# Fitting a minibinder to a toprim domain

The starting design is an 89-residue minibinder that lays its strand alongside a strand of its target, a toprim domain-containing protein from Erysipelotrichales. Its helices 2 and 3 rest against a neighbouring target helix.

Target sequence: MKNNNSRTLHVFESTIDLLSYLTLEKRKDSIFHRDNYLSIDGATLIGKSITNSTLPVALDHFLNKNDIRTIKLHLDNDRAGKDTTKIIYHHLHEQYEIQDCSPKKYKDVNEQLVKTDVKNHQIRIQ

Starting design: QKEESFEELNRRIIKKFKKKSKSEEFKDMLDILMNHRVILAPPPEDDDEEEYVRKWLGGGGFNNEEVKKELKEFFKAIKKEFKKFLKEQ

In silico complex, binder last:
């Protein structure tokens, strides 16, 4: 699979949020998801100092191997997700365009999907 | 390069589970992943697999015991391969 035309990376706290996002996007436009999608499957709280924090390993590895310009963060709307967003911003804002796309009315992207979809008996993506 | 990228590793595992899966729901989910450029990191080391599967079900999305079993095995496979990937870096 080639990523020739997209320099945009979407980052999610969990695989479920990533899948939920793709389901929501398919409902809007079934044809063109050519961006890059990464689950980091975990969040990190800031301890004593943000300068001692490290970038999630999967994110760092992906960025070192791929030509990315824009990073859209879809992390959870809770303390751990907000801290992880701050860590990523701290390390990357000078090199990348960082957009905080975390859900505002919901705890996470999965909750957004569940509460906007009354049909919960299967995932239907075409 | 001689080494399998993390993305290639993810796709290999997804294909393996799609081929052996007995659940159409699980196959459909894996198809979503295969149709996009997706890279999945494993769950945190201290989470048990039951809680991780529960988080993935998102409060009631999948409530099928067969799907739960297949999800556990899928996440175990991702976790195992991710650990190997980190050691090789």
């Amino acid at each position: 699979m080639k990523n020739n035309n997209s320099r945009t990376l979407h980052v999610f706290e969990s695989t479920i949020d990533l899948l939920s996002y793709l389901t929501l996007e398919k409902r809007k436009d079934s044809i063109f998801h050519r961006d890059n999608y990464l689950s980091i499957d975990g969040a990190t709280l800031i301890g004593k100092s943000i300068t001692n924090s490290t970038l999630p390993v999967a994110l760092d590895h992906f960025l070192n191997k791929n030509d990315i310009r824009t990073i859209k963060l879809h992390l959870d709307n809770d303390r751990a997700g907000k801290d992880t967003t701050k860590i990523i911003y701290h390390h990357l804002h000078e090199q990348y365009e960082i957009q905080d796309c975390s859900p505002k009315k919901y705890k996470d992207v999965n909750e957004q999907l569940v509460k906007t979809d009354v049909k919960n008996h299967q995932i239907r993506i075409q | 390069q001689k080494e399998e990228s993390f993305e290639e590793l993810n796709r290999r595992i997804i294909k393996k589970f799609k081929k052996k899966s007995k659940s159409e729901e699980f196959k459909d989910m894996l198809d979503i992943l295969m149709n996009h450029r997706v890279i999945l990191a494993p769950p945190p080391e201290d989470d048990d697999e039951e809680e991780y599967v529960r988080k993935w079900l998102g409060g009631g999305g999948f409530n099928n015991e067969e799907v739960k079993k297949e999800l556990k095995e899928f996440f175990k496979a991702i976790k195992k391969e991710f650990k190997k990937f980190l050691k090789e870096q």

The binder's R37 and I39 pair through backbone hydrogen bonds with the target strand at Y37 and S39. Binder M29, I32, V38, L40 and W56 cover a largely hydrophobic patch formed by target T15, I16, L18, L19 and L22.

All structures here are modelled, and every verdict on binding is a prediction drawn from them, not a measurement. Mutations are always in the binder, and each mutant is built on and compared with the baseline, the best design so far.

## 1. Helix 2 and the strand

What do the larger aromatics of I32→F + I39→W + A41→F do? They are predicted to diminish binding, and no reliable pose emerges. I32 had rested on target L22, and I39 on target L38 and F62. Crowding is plausible, but no single mutation can be blamed.

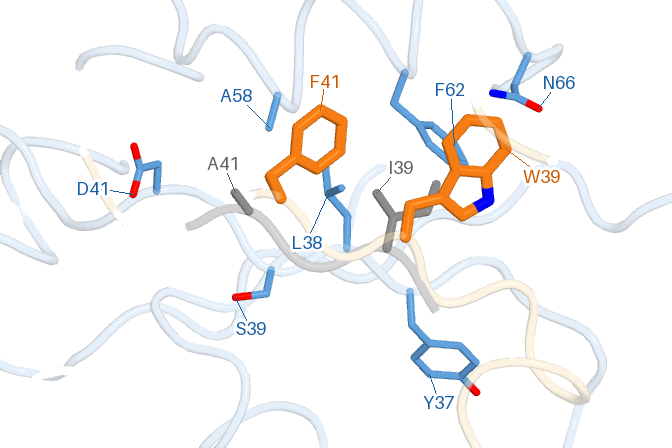
I39→W and A41→F near target L38, S39 and F62, with old side chains gray, new ones orange and target residues blue. Each close-up shows one of several predicted models, with close polar atoms joined by dashes; the text goes by what most predictions agree on, which may be fewer bonds.

## 2. The strand and helices 3 and 4

How does R37→N + W56→F + F85→W fare? Predicted binding is improved. The shorter N37 keeps the strand pairing and adds a hydrogen bond to target N36, a possible source of the gain. F56 covers target I16 and L19 as tryptophan did, while position 85 still makes no lasting contact. All three mutations carry forward.

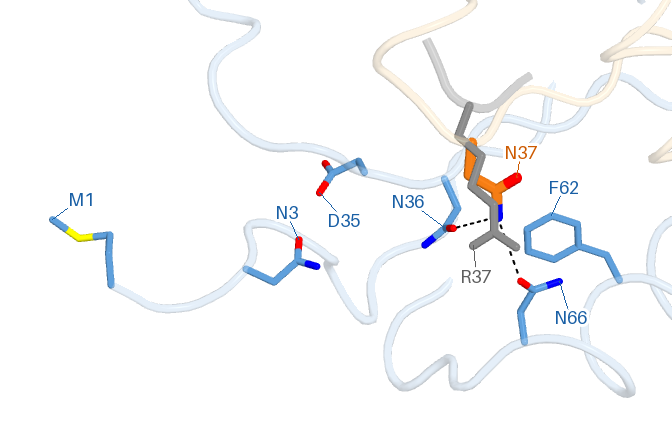
R37→N beside target D35, N36, F62 and N66.

## 3. An isomer in helix 2

Does moving a side-chain branch, with I32→L, matter? It is predicted to boost binding. Leucine stays on target L22 and trades target K26 for I31, while binder H36 moves its hydrogen bond from the backbone of target H33 to that of D35. Leucine's shape and greater preference for helices may both help. L32 joins the baseline.

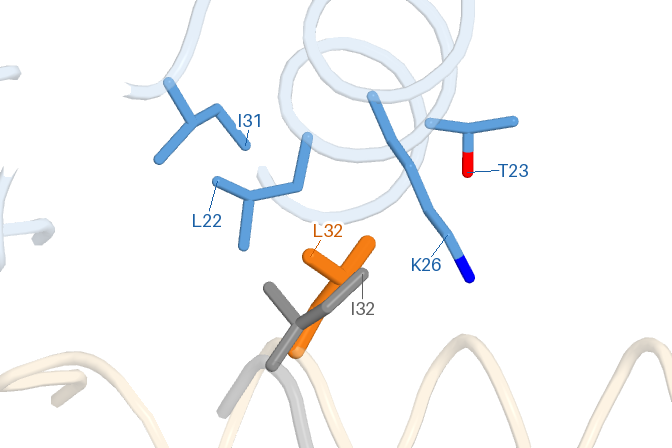
I32→L among target L22, K26 and I31.

## 4. Helix 2 and the loop after the strand

What follows from D28→L + P42→M + P44→K? A large predicted loss, with no dependable placement of the binder. The old residues only grazed target K26 and D41, so their contacts do not explain it.

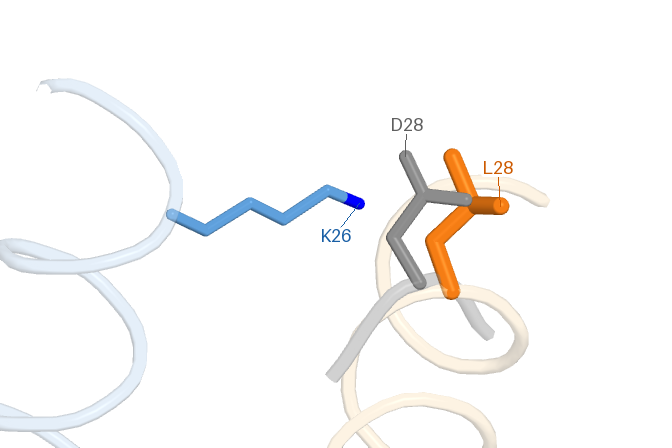
D28→L near target K26, with the mutant laid onto the baseline's pose.

## 5. The strand and helix 3

Where does I39→V + Y52→R + F56→Y lead? To a predicted gain. Y56 still covers target L19 and L113, and its hydroxyl allows a hydrogen bond to target T23. V39 preserves the strand contacts, and R52 lies on target I16 as tyrosine did. The binder shifts, and its A41 now pairs with the backbone of target S39. The credit cannot be divided, and all three are kept.

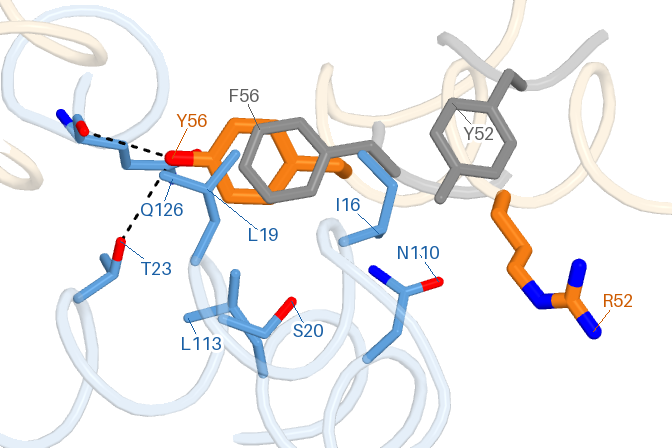
F56→Y and Y52→R near target I16, L19, T23 and L113.

## 6. The loop and helix 3

What if the loop mutations return as P42→M + P44→K + G60→A? This mutant is predicted to boost binding. The flexible M42 reaches target T15, K44 gives up proline's contacts with target D41 and G42, and A60 only brushes the target. As the pose shifts, binder L40 settles on target L18 and binder N37 pairs with target D35. Better seating may explain the gain, and this becomes the baseline.

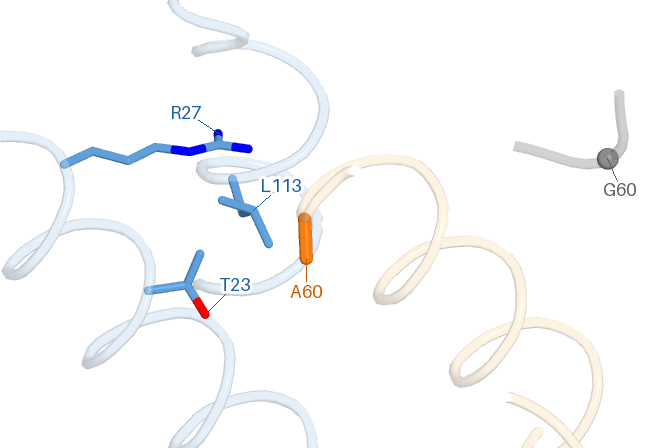
G60→A near target T23, R27 and L113, with the old binder laid onto the new pose.

## 7. The strand and helices 2 and 3

What should we expect from E25→Q + A41→F + Y56→F? Predicted binding is sharply reduced, and the pose is unresolved. E25 had no stable contact, but A41 sat against target S39 and I40, where a ring may not fit. F56 also lacks the hydroxyl that bonded to target T23.

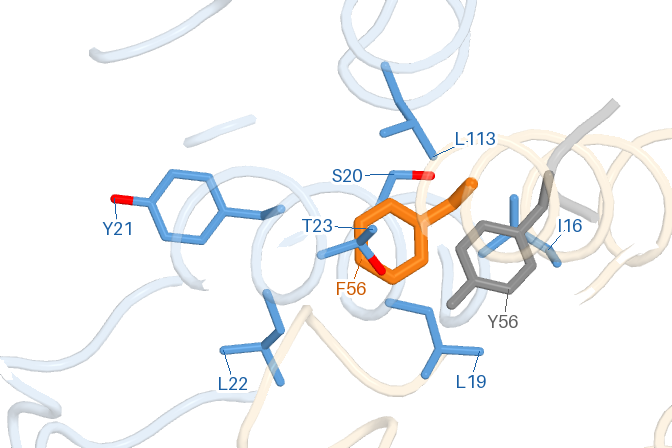
Y56→F near target L19, T23 and L113, with the mutant laid onto the baseline's pose.

## 8. Helices 1, 2 and 3

How about E7→L + L32→Y + Y56→H? The predicted loss is large. The smaller, more polar H56 retains target I16 but loses L19, S20, T23 and L113. Position 32 moves from target K26 to L22, and position 7 stays peripheral. In the shifted pose, binder M29 and L33 also leave target L19, suggesting that uncovering this leucine is costly.

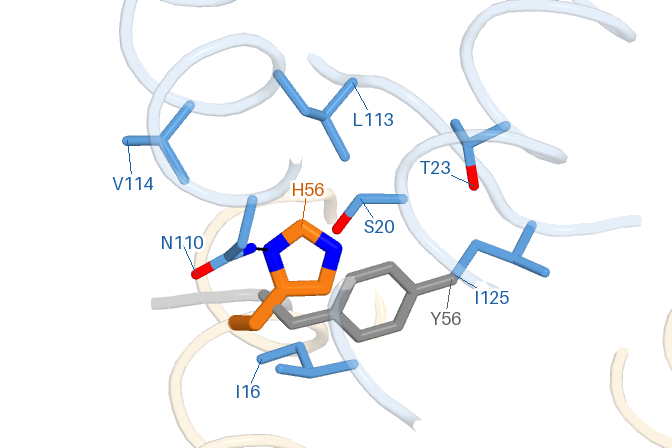
Y56→H near target I16, S20, T23 and L113.

## 9. Both ends of the strand, with helix 3

What happens with N37→H + A41→K + Y56→A? Predicted binding falls steeply, leaving no trustworthy pose. N37 and A41 had bonded along the target strand, from D35 to S39. Larger residues may disturb that pairing, while alanine removes the ring that covered target L19.

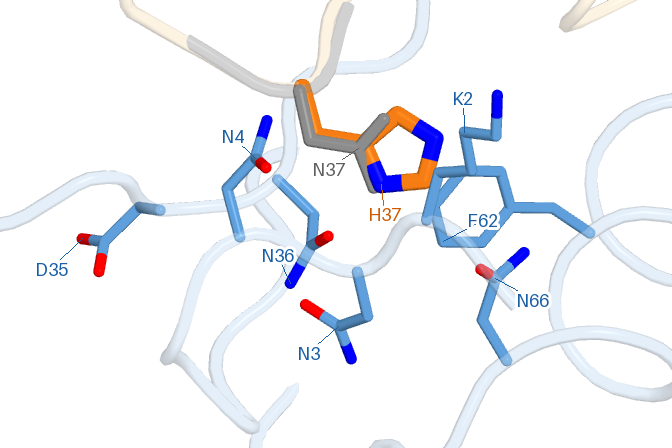
N37→H near target D35, N36, F62 and N66.

## 10. Size and charge at the interface

How does the target receive L33→A + A41→F + Y56→R? The set is predicted to diminish binding greatly, and the binder finds no convincing position. L33 in helix 2 and Y56 in helix 3 both covered target L19, a job probably ill suited to tiny alanine or charged arginine. Bulk at strand position 41 is again a suspect.

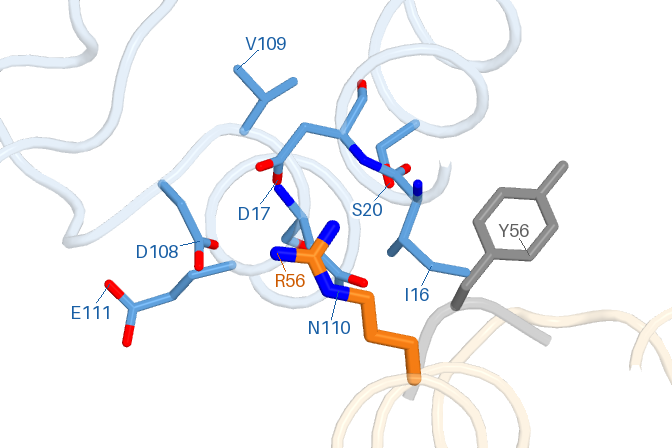
Y56→R near target I16, D17 and D108, with the mutant laid onto the baseline's pose.

## 11. Helices 2, 3 and 4

What comes of N35→Y + V53→D + L86→F? Predicted binding is reduced. Y35 gains contacts with target F32 and R34, and F86 stays on target V57, but binder M42 leaves target T15. D53 also puts a charge near the target's hydrophobic I16, which may offset the added contacts.

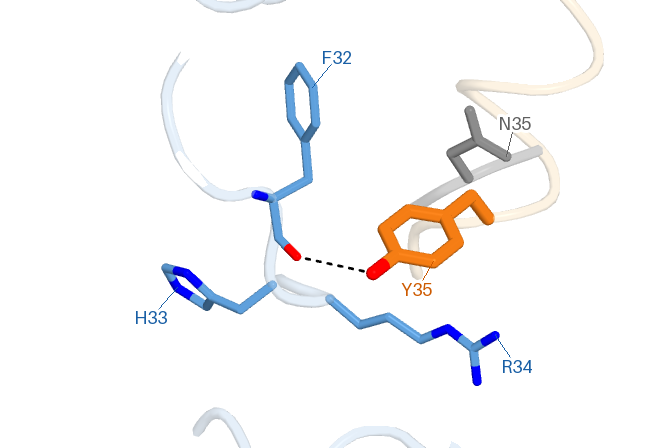
N35→Y beside target F32, H33 and R34.

## 12. Mid-strand and helices 3 and 4

Which way does L40→M + K55→T + F82→L go? Toward a large predicted loss. M40 holds target T15 but loses L18, and L82 no longer reaches target D41. Although T55 picks up target V114, binder W85 and L86 come off target V57. The larger F82 may help seat helix 4, and branched L40 may fit its site better.

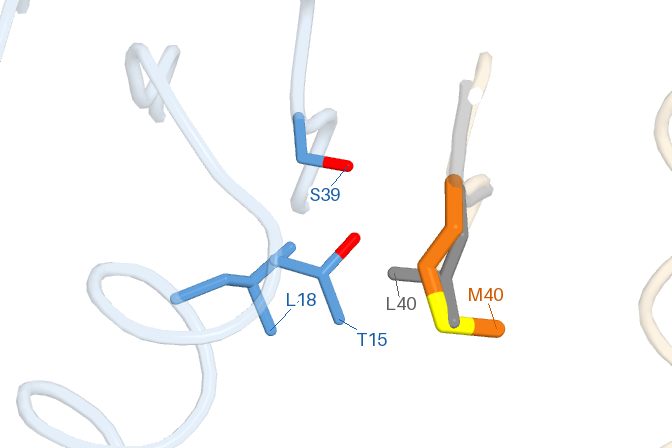
L40→M beside target T15, L18 and S39.

## 13. A loop proline and helix 3

What is the effect of P43→E + R52→Y + Y56→F? It is predicted to diminish binding. In the baseline, R52 now has a hydrogen bond to target S14 and a salt bridge to target D108, which Y52 exchanges for contact with target I16. F56 keeps the ring's packing but loses the bond to target T23. A new bond from E43's backbone to target D41 apparently does not compensate.

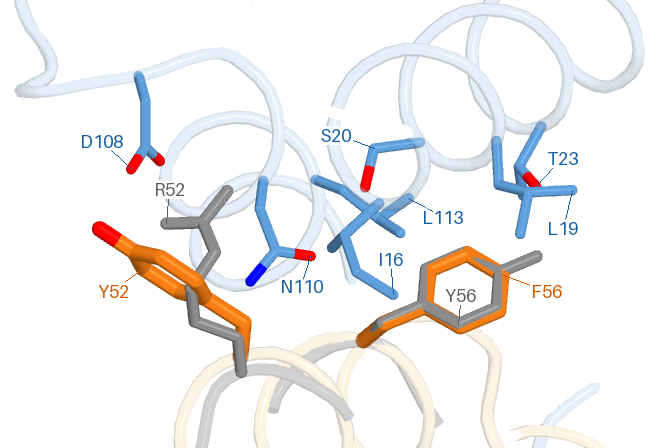
Y56→F and R52→Y near target I16, T23 and D108.

## 14. The strand, helix 3 and the C-terminus

And the aromatics of V39→F + R52→W + Q89→W? They bring a predicted loss. F39 additionally reaches target A58, and W89 lies on target H61, but W52 gives up arginine's polar bonds for target I16. Binder V38 loses packing and binder A41 its backbone pairing, suggesting that F39 wedges the strands apart.

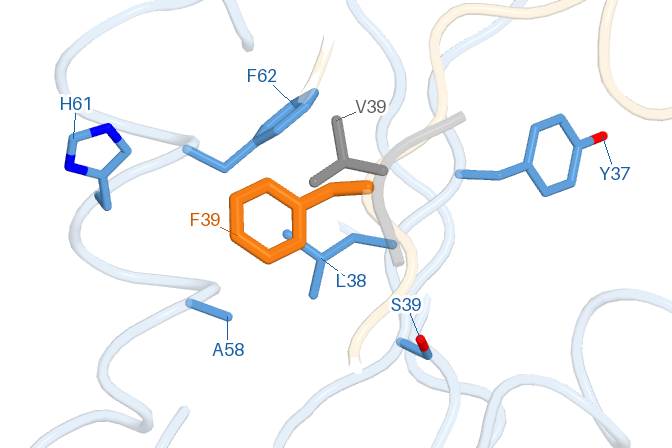
V39→F among target L38, A58 and F62.

## 15. Helices 2 and 3

How does L32→S + R52→Y + Y56→W compare? Predicted binding is reduced. The short S32 loses target K26, and Y52 trades target S14 and D108 for I16. W56 still bonds to target T23 but leaves I16 and L113. Any of these could contribute.

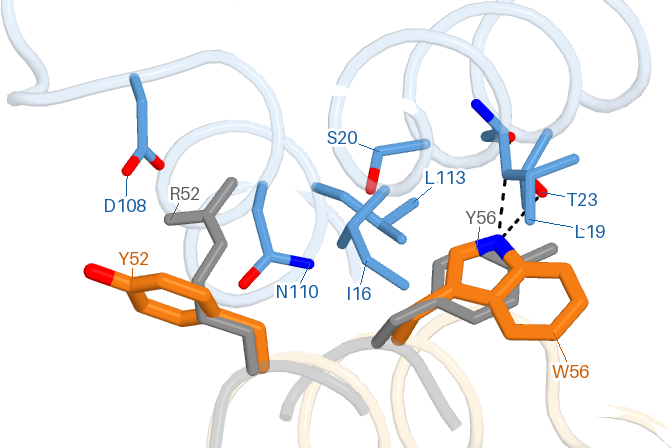
Y56→W and R52→Y near target I16, L19, T23 and D108.

## 16. Helices 1 and 4

What does E7→Y + L71→F + F75→L do? The result is a predicted loss. F71 takes over target I16 and L19 from position 75, which keeps only target T15, and Y7 finds no lasting partner. Binder N37 loses its pairing with target D35, so relocating the ring may alter how the binder sits.

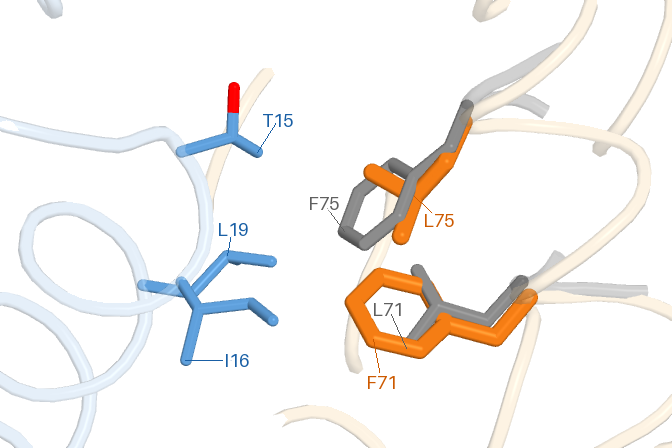
F75→L and L71→F beside target T15, I16 and L19.

## 17. A charge on helix 2

What does D28→L do alone? Predicted binding is essentially unchanged. Neither side chain holds a contact with the target, and the baseline keeps D28. Every mutation in mutant 4 has now been tolerated elsewhere, so that loss may reflect the combination or the earlier baseline.

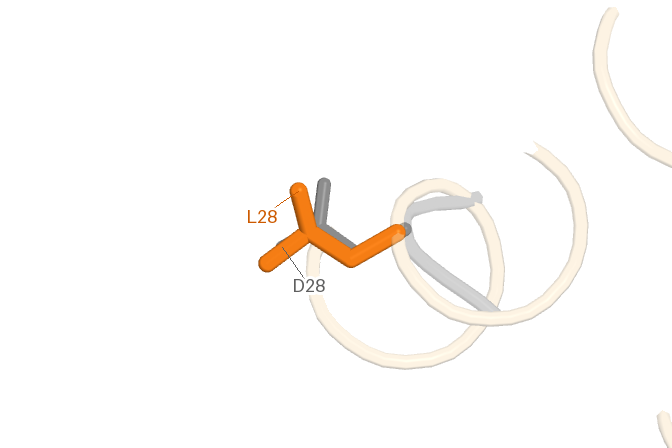
D28→L, with no target residue close enough to be drawn.

## What this target wants

The best design is mutant 6, with predicted binding far better than the start and a confidently modelled interface. It carries I32→L + R37→N + I39→V + P42→M + P44→K + Y52→R + W56→Y + G60→A + F85→W.

Final design: QKEESFEELNRRIIKKFKKKSKSEEFKDMLDLLMNHNVVLAMPKEDDDEEERVRKYLGGAGFNNEEVKKELKEFFKAIKKEFKKWLKEQ

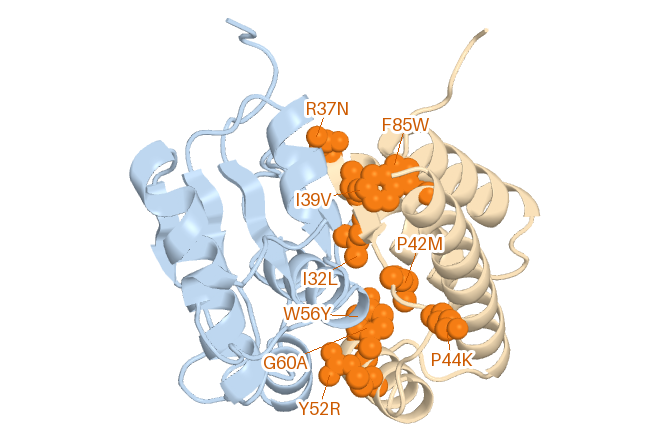
The final complex, with the target pale blue, the binder pale orange and side chains that differ from the start as orange spheres.

The predictions favor a binder strand paired closely with target D35 through S39. That means a short polar asparagine at binder position 37, compact valines at 38 and 39, leucine at 40 and a small alanine at 41.

They also favor hydrophobic cover for the neighbouring target helix, supplied by binder M29, L32, L33, M42 and F75, with polar bonds at its edges. Tyrosine at 56 combines a ring over target L19 with a bond to target T23, and arginine at 52 reaches target S14 and D108. The large hydrophobic F82, W85 and L86 extend the interface along the binder's helix 4.

The predictions disfavor bulky residues at binder positions 39 and 41, replacing R52 or Y56, and thinning the cover over target L18 and L19. Among the retained mutations only I32→L was tested alone, so the other preferences are inferences from grouped mutations and modelled contacts.